Nanobody variants against a cytoplasmic protein from Bacillota

Target, a Bacillota cytoplasmic protein or one domain of it: MEKDTLTLLPNGSVIRLKEGTKKLVIYGRKQMLMTEPPRQFDYIGCLYPEGYINPDYTYVFNHEDIEEIIFRGYVDEEEEAFAGNLNE

Starting nanobody, numbered sequentially along the chain: QVQLQESGGGLVQAGGSLRLSCAVSGIRFIMVLRYWYRQAPGKQRELVAIINLFDDARYADSAKGRFTISRDNTKNTVYLQMDNLKPEDTAVYYCNANFVGENYWGQGTQVTVSS

Here is the predicted structure of the unmutated complex.
């Protein structure tokens, strides 16, 4: 292992953030928020169990903000290939 | 401990402008839904404006065309630009933020519009 690269959780993972009690479902990785200046986040998620409702209930966060990983989402060769390209 | 602090209120003549600010401290996360409410004496608190994480803004009819909500996520701060102020805009203005189902309120800032 030439470097210690964080592998992001797959979509469909269920997590809980530090200091929070509500669970989130991850549905995107390496999301760019168009602030001034723009900011990139490791994850974008929606409420569990509600799922995606609309942009008002969408949350961005980084891996270090996660307190608990409750469920790791599905991973196959497509996910591995996609995840490998997120840092390019 | 999450705290919201409004500022920018004061006394202004009708037709004037004010810019309110609401800063969040005690949390590392960007607050997703940001709200401005107001409460005039003897009236129920009413919604003025909402903005989400993607800068989609919505306004009460009384605020449309005169007020603009905006946000600066690097400072975790939301603003309410109030133009063409009227005496009926006199109220205590409150910010509210929602994050993952939790609501947080500020203490309010007084806006007084003289005729």
């Amino acid at each position: 292992m030439e470097k210690d690269t964080l592998t992001l959780l797959p979509n469909g993972s269920v997590i809980r953030l530090k200091e929070g009690t509500k669970k989130l479902v991850i549905y995107g990785r390496k999301q760019m928020l168009m602030t001034e200046p723009p900011r990139q986040f490791d994850y974008i998620g929606c409420l569990y169990p509600e799922g995606y409702i609309n942009p008002d209930y969408t949350y961005v966060f980084n891996h270090e903000d996660i307190e608990e990983i409750i469920f790791r989402g599905y991973v196959d060769e497509e996910e591995e290939a996609f995840a490998g390209n997120l840092n390019e | 401990q999450v705290q919201l602090q409004e500022s920018g209120g004061g006394l202004v003549q009708a037709g004037g402008s004010l810019r309110l600010s609401c800063a969040v401290s005690g949390i590392r996360f960007i607050m997703v839904l940001r709200y401005w409410y107001r409460q005039a004496p003897g009236k129920q608190r009413e919604l003025v404006a909402i903005i989400n994480l993607f800068d989609d803004a919505r306004y009460a009819d009384s605020a449309k065309g005169r007020f603009t909500i905006s946000r600066d996520n690097t400072k975790n701060t939301v603003y309410l630009q109030m133009d063409n102020l009227k005496p009926e805009d006199t109220a205590v203005y409150y910010c509210n933020a929602n994050f993952v189902g939790e609501n947080y309120w500020g203490q309010g800032t007084q806006v007084t519009v003289s005729s």

All structures and binding outcomes here were predicted from models of the complex, and none was measured.

The first variant combined F29→S in CDR1 with D55→E in CDR2. F29 had rested against target L17 and D65, while D55 had no lasting contact. Predicted binding went up, and this became the parent sequence. S29 only grazed target E19 and D65, and E55 made no steady contact, so the contacts did not explain the gain.

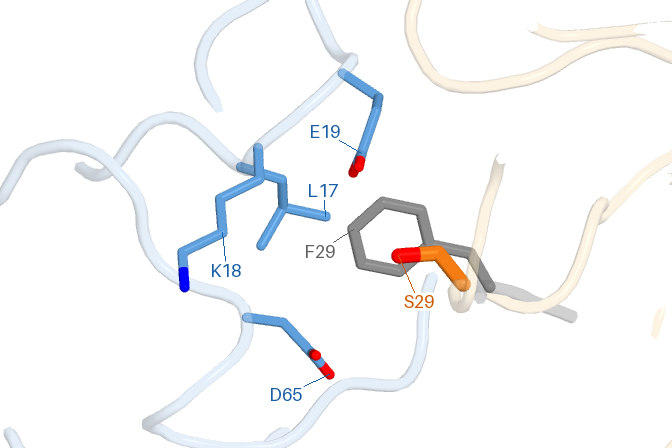
F29→S near target L17, E19 and D65, with the old side chain gray, the new one orange and target residues blue. Each close-up shows one of several predicted models, with close polar atoms joined by dashes; only those that persist from model to model count as bonds in the text.

Next came M31→N in CDR1, L53→I in CDR2, and V100→L and G101→L in CDR3. M31 had no steady partner, and L53 touched target L33 and V60. V100 lay against target K22, L24 and Y59, with backbone hydrogen bonds to T21 and K22, which G101 merely brushed. Relative to the parent sequence, the mutations made a better predicted binder, and all were kept. N31 met target Y59 and hydrogen-bonded to the V60 backbone, I53 held V60, and L100 retained L24 and Y59 without the backbone bonds. L101 reached target K22, L47 and Y57. The new polar anchor and the nonpolar bulk replacing glycine were both plausible contributors.

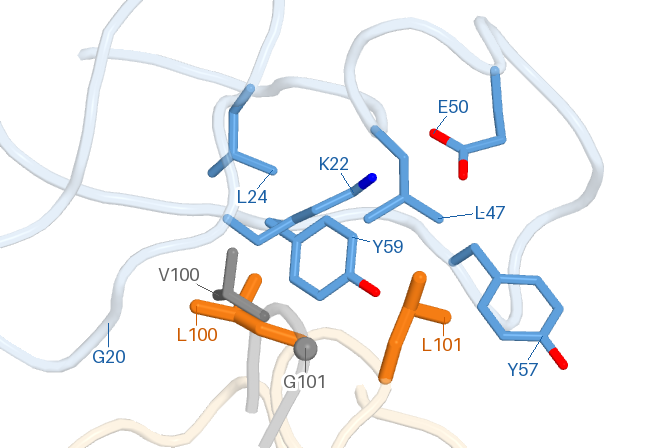
V100→L and G101→L among target K22, L24, L47, Y57 and Y59.

I53→L and L100→P altered the residues touching target V60 and target L24 and Y59, respectively. Modelled binding trailed far behind that of the parent sequence. L53 regained target L33 and P100 added L17, but the pose shifted, L101 left target Y57, and backbone hydrogen bonds between CDR1 and target E19 disappeared. Since leucine had occupied position 53 earlier, proline's constraint on the CDR3 backbone was the likelier cause.

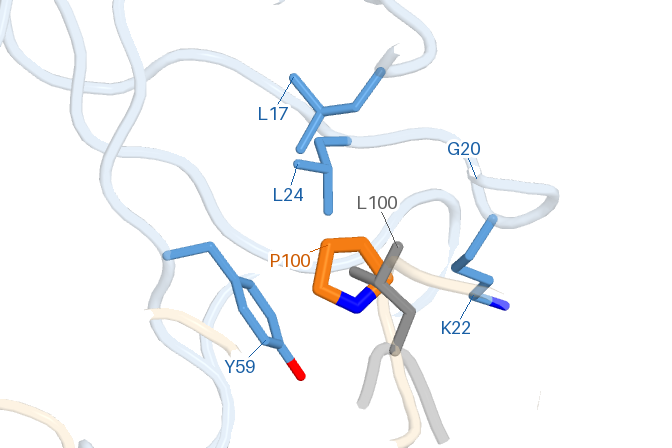
L100→P beside target L17, K22, L24 and Y59.

R34→W in CDR1 and A57→P in CDR2 replaced residues with no steady hold on the target. Binding, as computed, improved, and the pair entered the parent sequence. Neither new residue engaged the target, although binder E55 now touched target T35. Any benefit was probably indirect, perhaps through the shape of the loops.

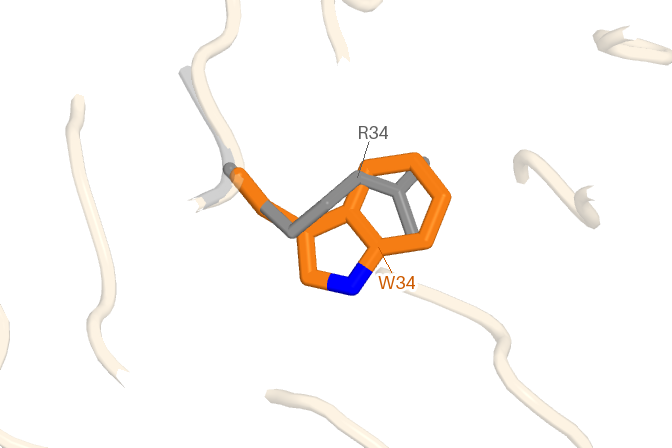
R34→W, with no target residue near enough to be drawn.

The following variant carried S29→I, N31→D, F54→R and E55→N. S29 had a backbone hydrogen bond to target E19, and N31 held Y59 and the V60 backbone. F54 lay on target L33, P55 and T58, and E55 on T35. These mutations made predicted binding much weaker, and no reliable complex emerged. Aspartate lacks asparagine's side-chain hydrogen-bond donor, and arginine puts charge on a largely nonpolar patch, so either could have been responsible.

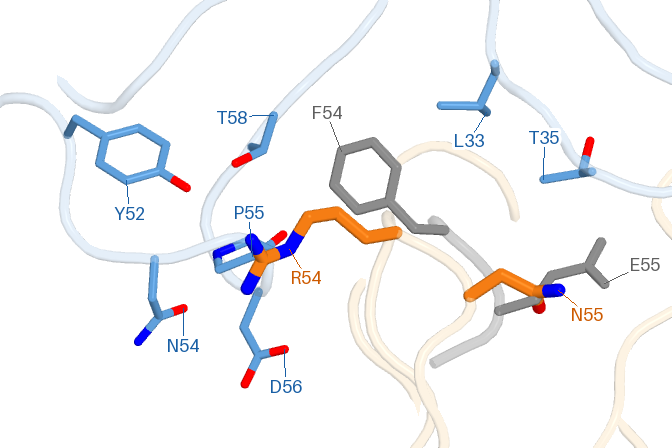
F54→R and E55→N laid onto the parent sequence's pose, near target L33, T35, P55 and T58.

N31→L and F99→I replaced the asparagine bonded to the target V60 backbone and a CDR3 ring resting on target E19. The pair greatly weakened binding in the model. L31 turned toward target L17 and E19, and I99 lost steady contact. Binder R28 formed salt bridges with target E19 and D65, but these apparently could not make up for the lost anchor and ring contact.

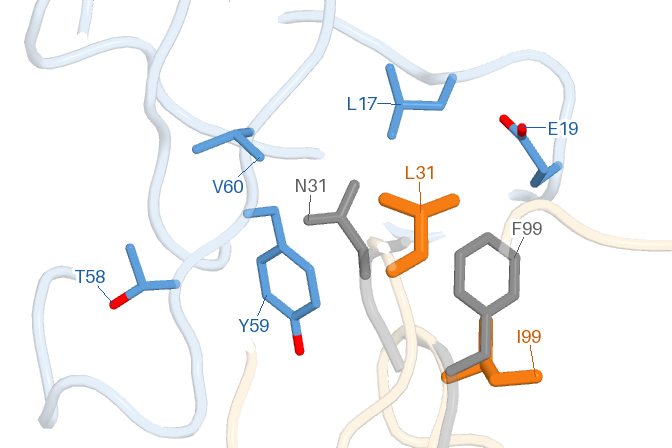
N31→L and F99→I with target L17, E19, Y59 and V60.

L33→V, R58→Y, F99→E and L100→V spanned all three CDRs. Binder L33 had leaned on target D56, with which R58 formed a salt bridge, while F99 touched target E19 and L100 touched L24 and Y59. Expected binding fell steeply, and the nanobody could not be placed with confidence. A glutamate beside target E19 may have been repelled, though the changes around D56 could also have hurt.

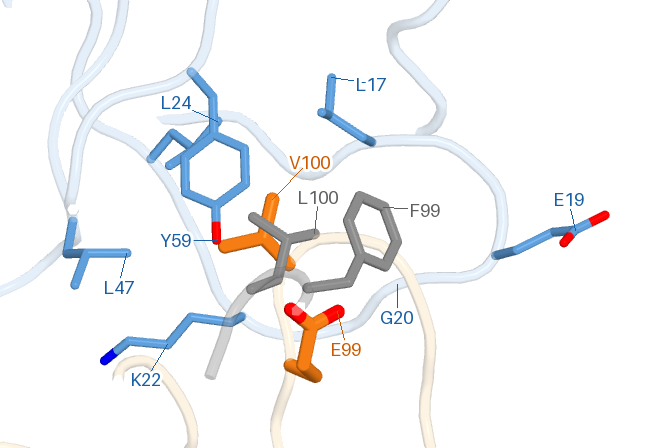
L100→V and F99→E near target E19, K22, L24 and Y59.

I53→A and L101→V trimmed the side chains lying on target V60 and on target K22, L47 and Y57. The result was a poorer predicted binder than the parent sequence. A53 gave up V60 and only skimmed target L33 and T35, while V101 no longer reached Y57. The shorter side chains probably buried less nonpolar surface.

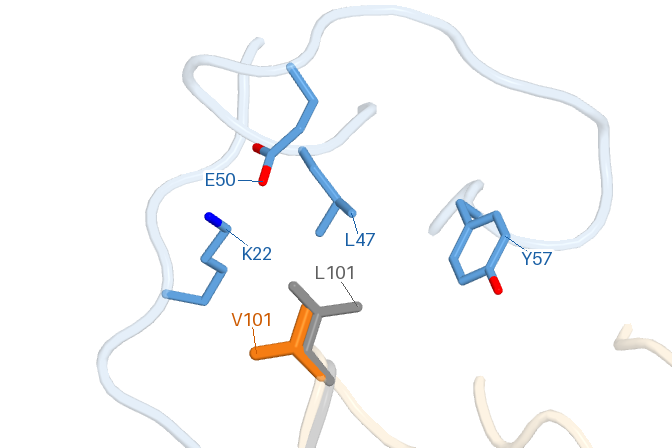
L101→V beside target K22, L47 and Y57.

L33→M and N52→T changed neighbors of target D56, to which N52 in CDR2 was hydrogen-bonded. Computed binding fell well short of that of the parent sequence. M33 still touched D56, but T52 lost the hydrogen bond and nearly all contact, and binder I30 and I53 came away from target V60. Threonine's hydroxyl probably could not reach as far as the asparagine amide.

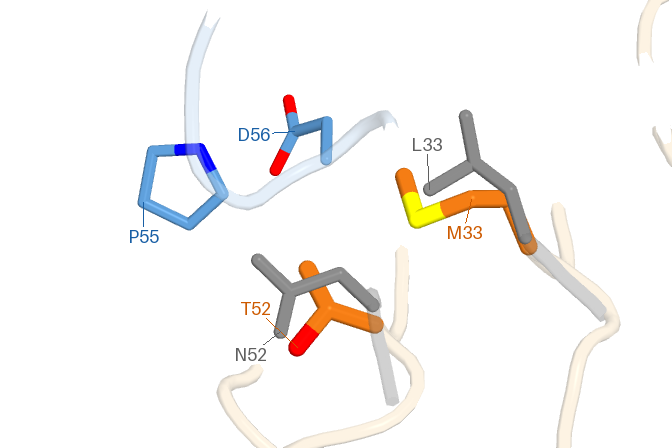
L33→M and N52→T next to target P55 and D56.

E55→F and L100→Y put aromatic rings in place of the glutamate on target T35 and the leucine on target L24 and Y59. Predicted binding was sharply reduced, with no trustworthy pose. The rings may have been too bulky, but there were no dependable contacts to show this.

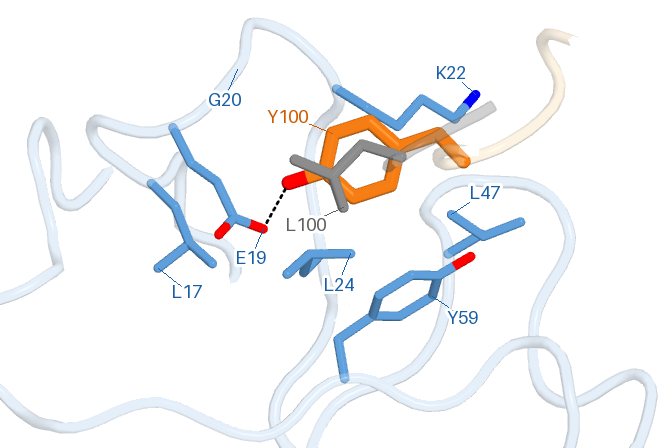
L100→Y among target L17, K22, L24 and Y59.

V32→I changed a CDR1 residue that by then had no steady contact, and F99→H changed the ring on target E19. Together they made modelled binding stronger, giving a new parent sequence. I32 stayed clear of the target, while H99 both lay against E19 and hydrogen-bonded to it. S29 and N31 also bonded to E19 as the CDR1 backbone bonds to it gave way, and F54 gained target I44. Histidine plausibly suited this acidic spot by keeping a flat ring while adding a donor, although it was not tested alone.

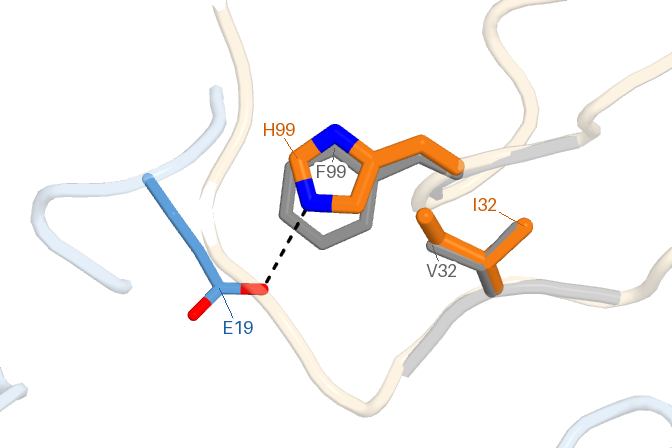
F99→H and V32→I, shown with target E19.

R58→Q and L100→I replaced the arginine paired with target D56 and the leucine now touching target E19 and Y59. They left predicted binding about as it was, and were not carried forward. Q58 hydrogen-bonded to D56, and I100 kept Y59 while trading E19 for K22. This suggested that a neutral donor could stand in for the salt bridge, and that position 100 accepted a similarly sized aliphatic residue.

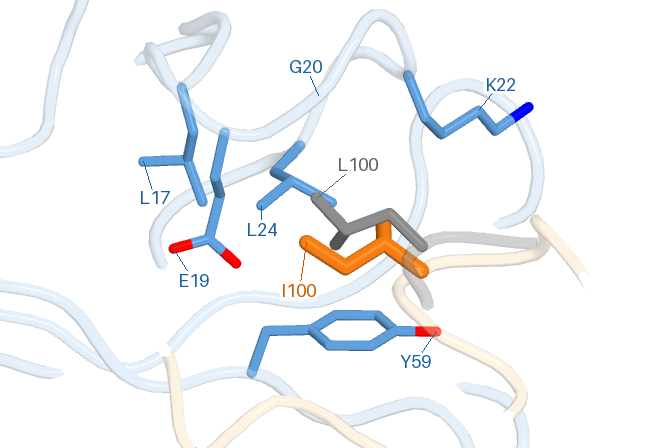
L100→I near target E19, K22, L24 and Y59.

N52→T was then paired with F54→M. N52 had been bonded to target D56, and F54 covered target L33, I44, P55 and T58. Binding dropped a long way in the prediction. T52 again scarcely reached D56, and M54 retained only target L33. A slender methionine seemed unable to cover the surface that the ring had spanned.

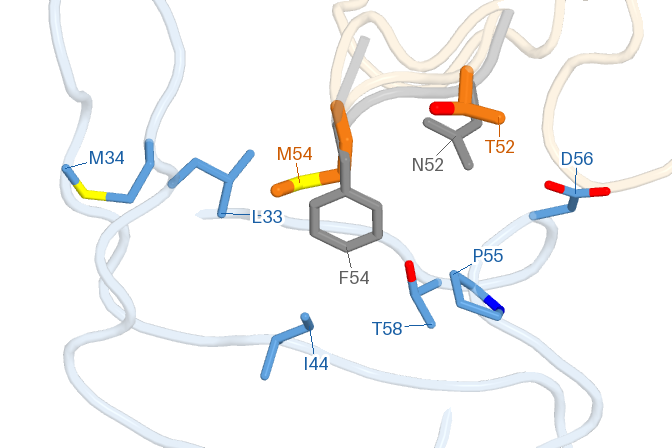
F54→M and N52→T with target L33, I44, P55, D56 and T58.

S29→D and I53→R introduced charges where serine had bonded to target E19 and isoleucine had rested on target Y59 and V60. The variant was predicted to be a far poorer binder than the parent sequence. D29 had no lasting contact, and N31 also let go of E19, consistent with repulsion between the carboxylates. R53 touched target L33 and V60 and hydrogen-bonded to T58, but F54 lost I44 and T58, so the arginine may have crowded its neighbor.

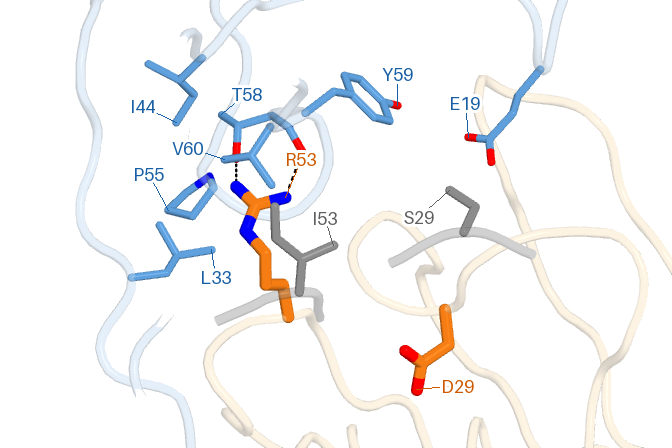
I53→R and S29→D near target E19, L33, T58 and V60.

L33→E and N52→L replaced the leucine beside target D56 and the asparagine bonded to it. Expected binding lagged far behind that of the parent sequence, and the model found no convincing placement. Removing a donor while bringing in a negative charge probably made a poor environment for the aspartate.

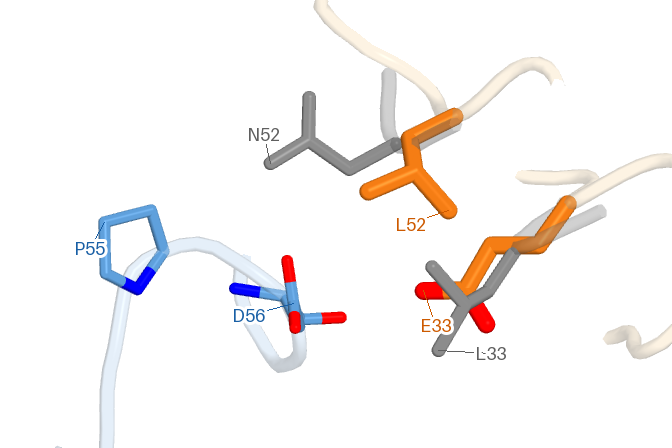
N52→L and L33→E beside target P55 and D56.

N31→M and N52→Y changed the asparagines engaging target E19, Y59 and the V60 backbone, and target D56, respectively. Modelled binding was much reduced. M31 touched Y59 and V60, and Y52 touched D56, but neither kept its predecessor's hydrogen bonding. The pose moved, and I30 lost target F41. The small amides had likely helped to hold the loops in register.

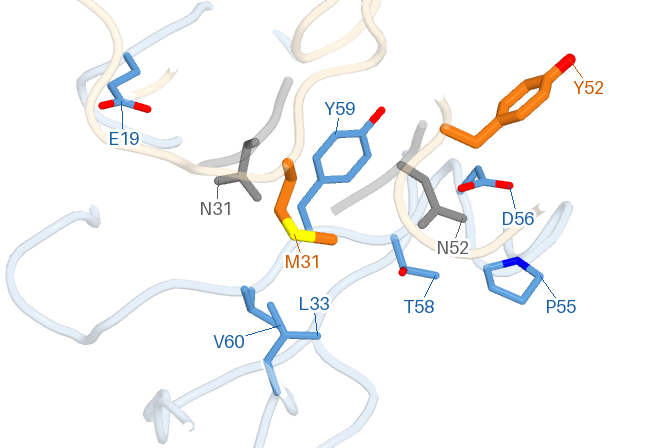
N31→M and N52→Y with target E19, D56, Y59 and V60.

The best design overall was the parent sequence established by V32→I and F99→H, which also carried F29→S, M31→N, R34→W, L53→I, D55→E, A57→P, V100→L and G101→L. It had a confidently modelled interface and was predicted to bind far better than the starting nanobody.

Final sequence: QVQLQESGGGLVQAGGSLRLSCAVSGIRSINILWYWYRQAPGKQRELVAIINIFEDPRYADSAKGRFTISRDNTKNTVYLQMDNLKPEDTAVYYCNANHLLENYWGQGTQVTVSS

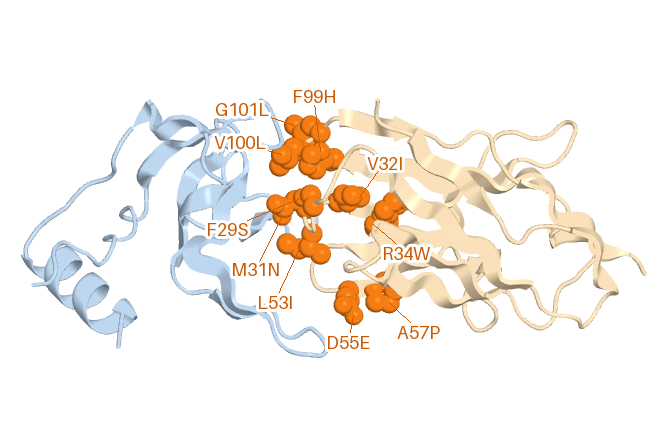
The whole final complex, with the target pale blue, the binder pale orange and side chains that differ from the start as orange spheres.

The predictions favored hydrogen-bond donors facing two acidic residues in the target's loops. Target E19 was met by S29, N31 and H99, with N31 also bonding to the V60 backbone. Target D56 was met by N52 and by arginine or glutamine at 58, with binder L33 alongside. Around these anchors, the models preferred well-fitted nonpolar side chains: I30 on target F41, I53 on Y59 and V60, the F54 ring across target L33, I44, P55 and T58, leucine or isoleucine at 100 on Y59, and L101 on K22, L47 and Y57.

The predictions disfavored variants that placed acidic residues near target E19 or D56, replaced N31 or N52, removed the ring at 54, shortened 53 and 101, put arginine at 53, or put proline or tyrosine at 100. Because mutations always came in groups, each of these preferences remained an inference, with the most consistent support for keeping the two asparagines.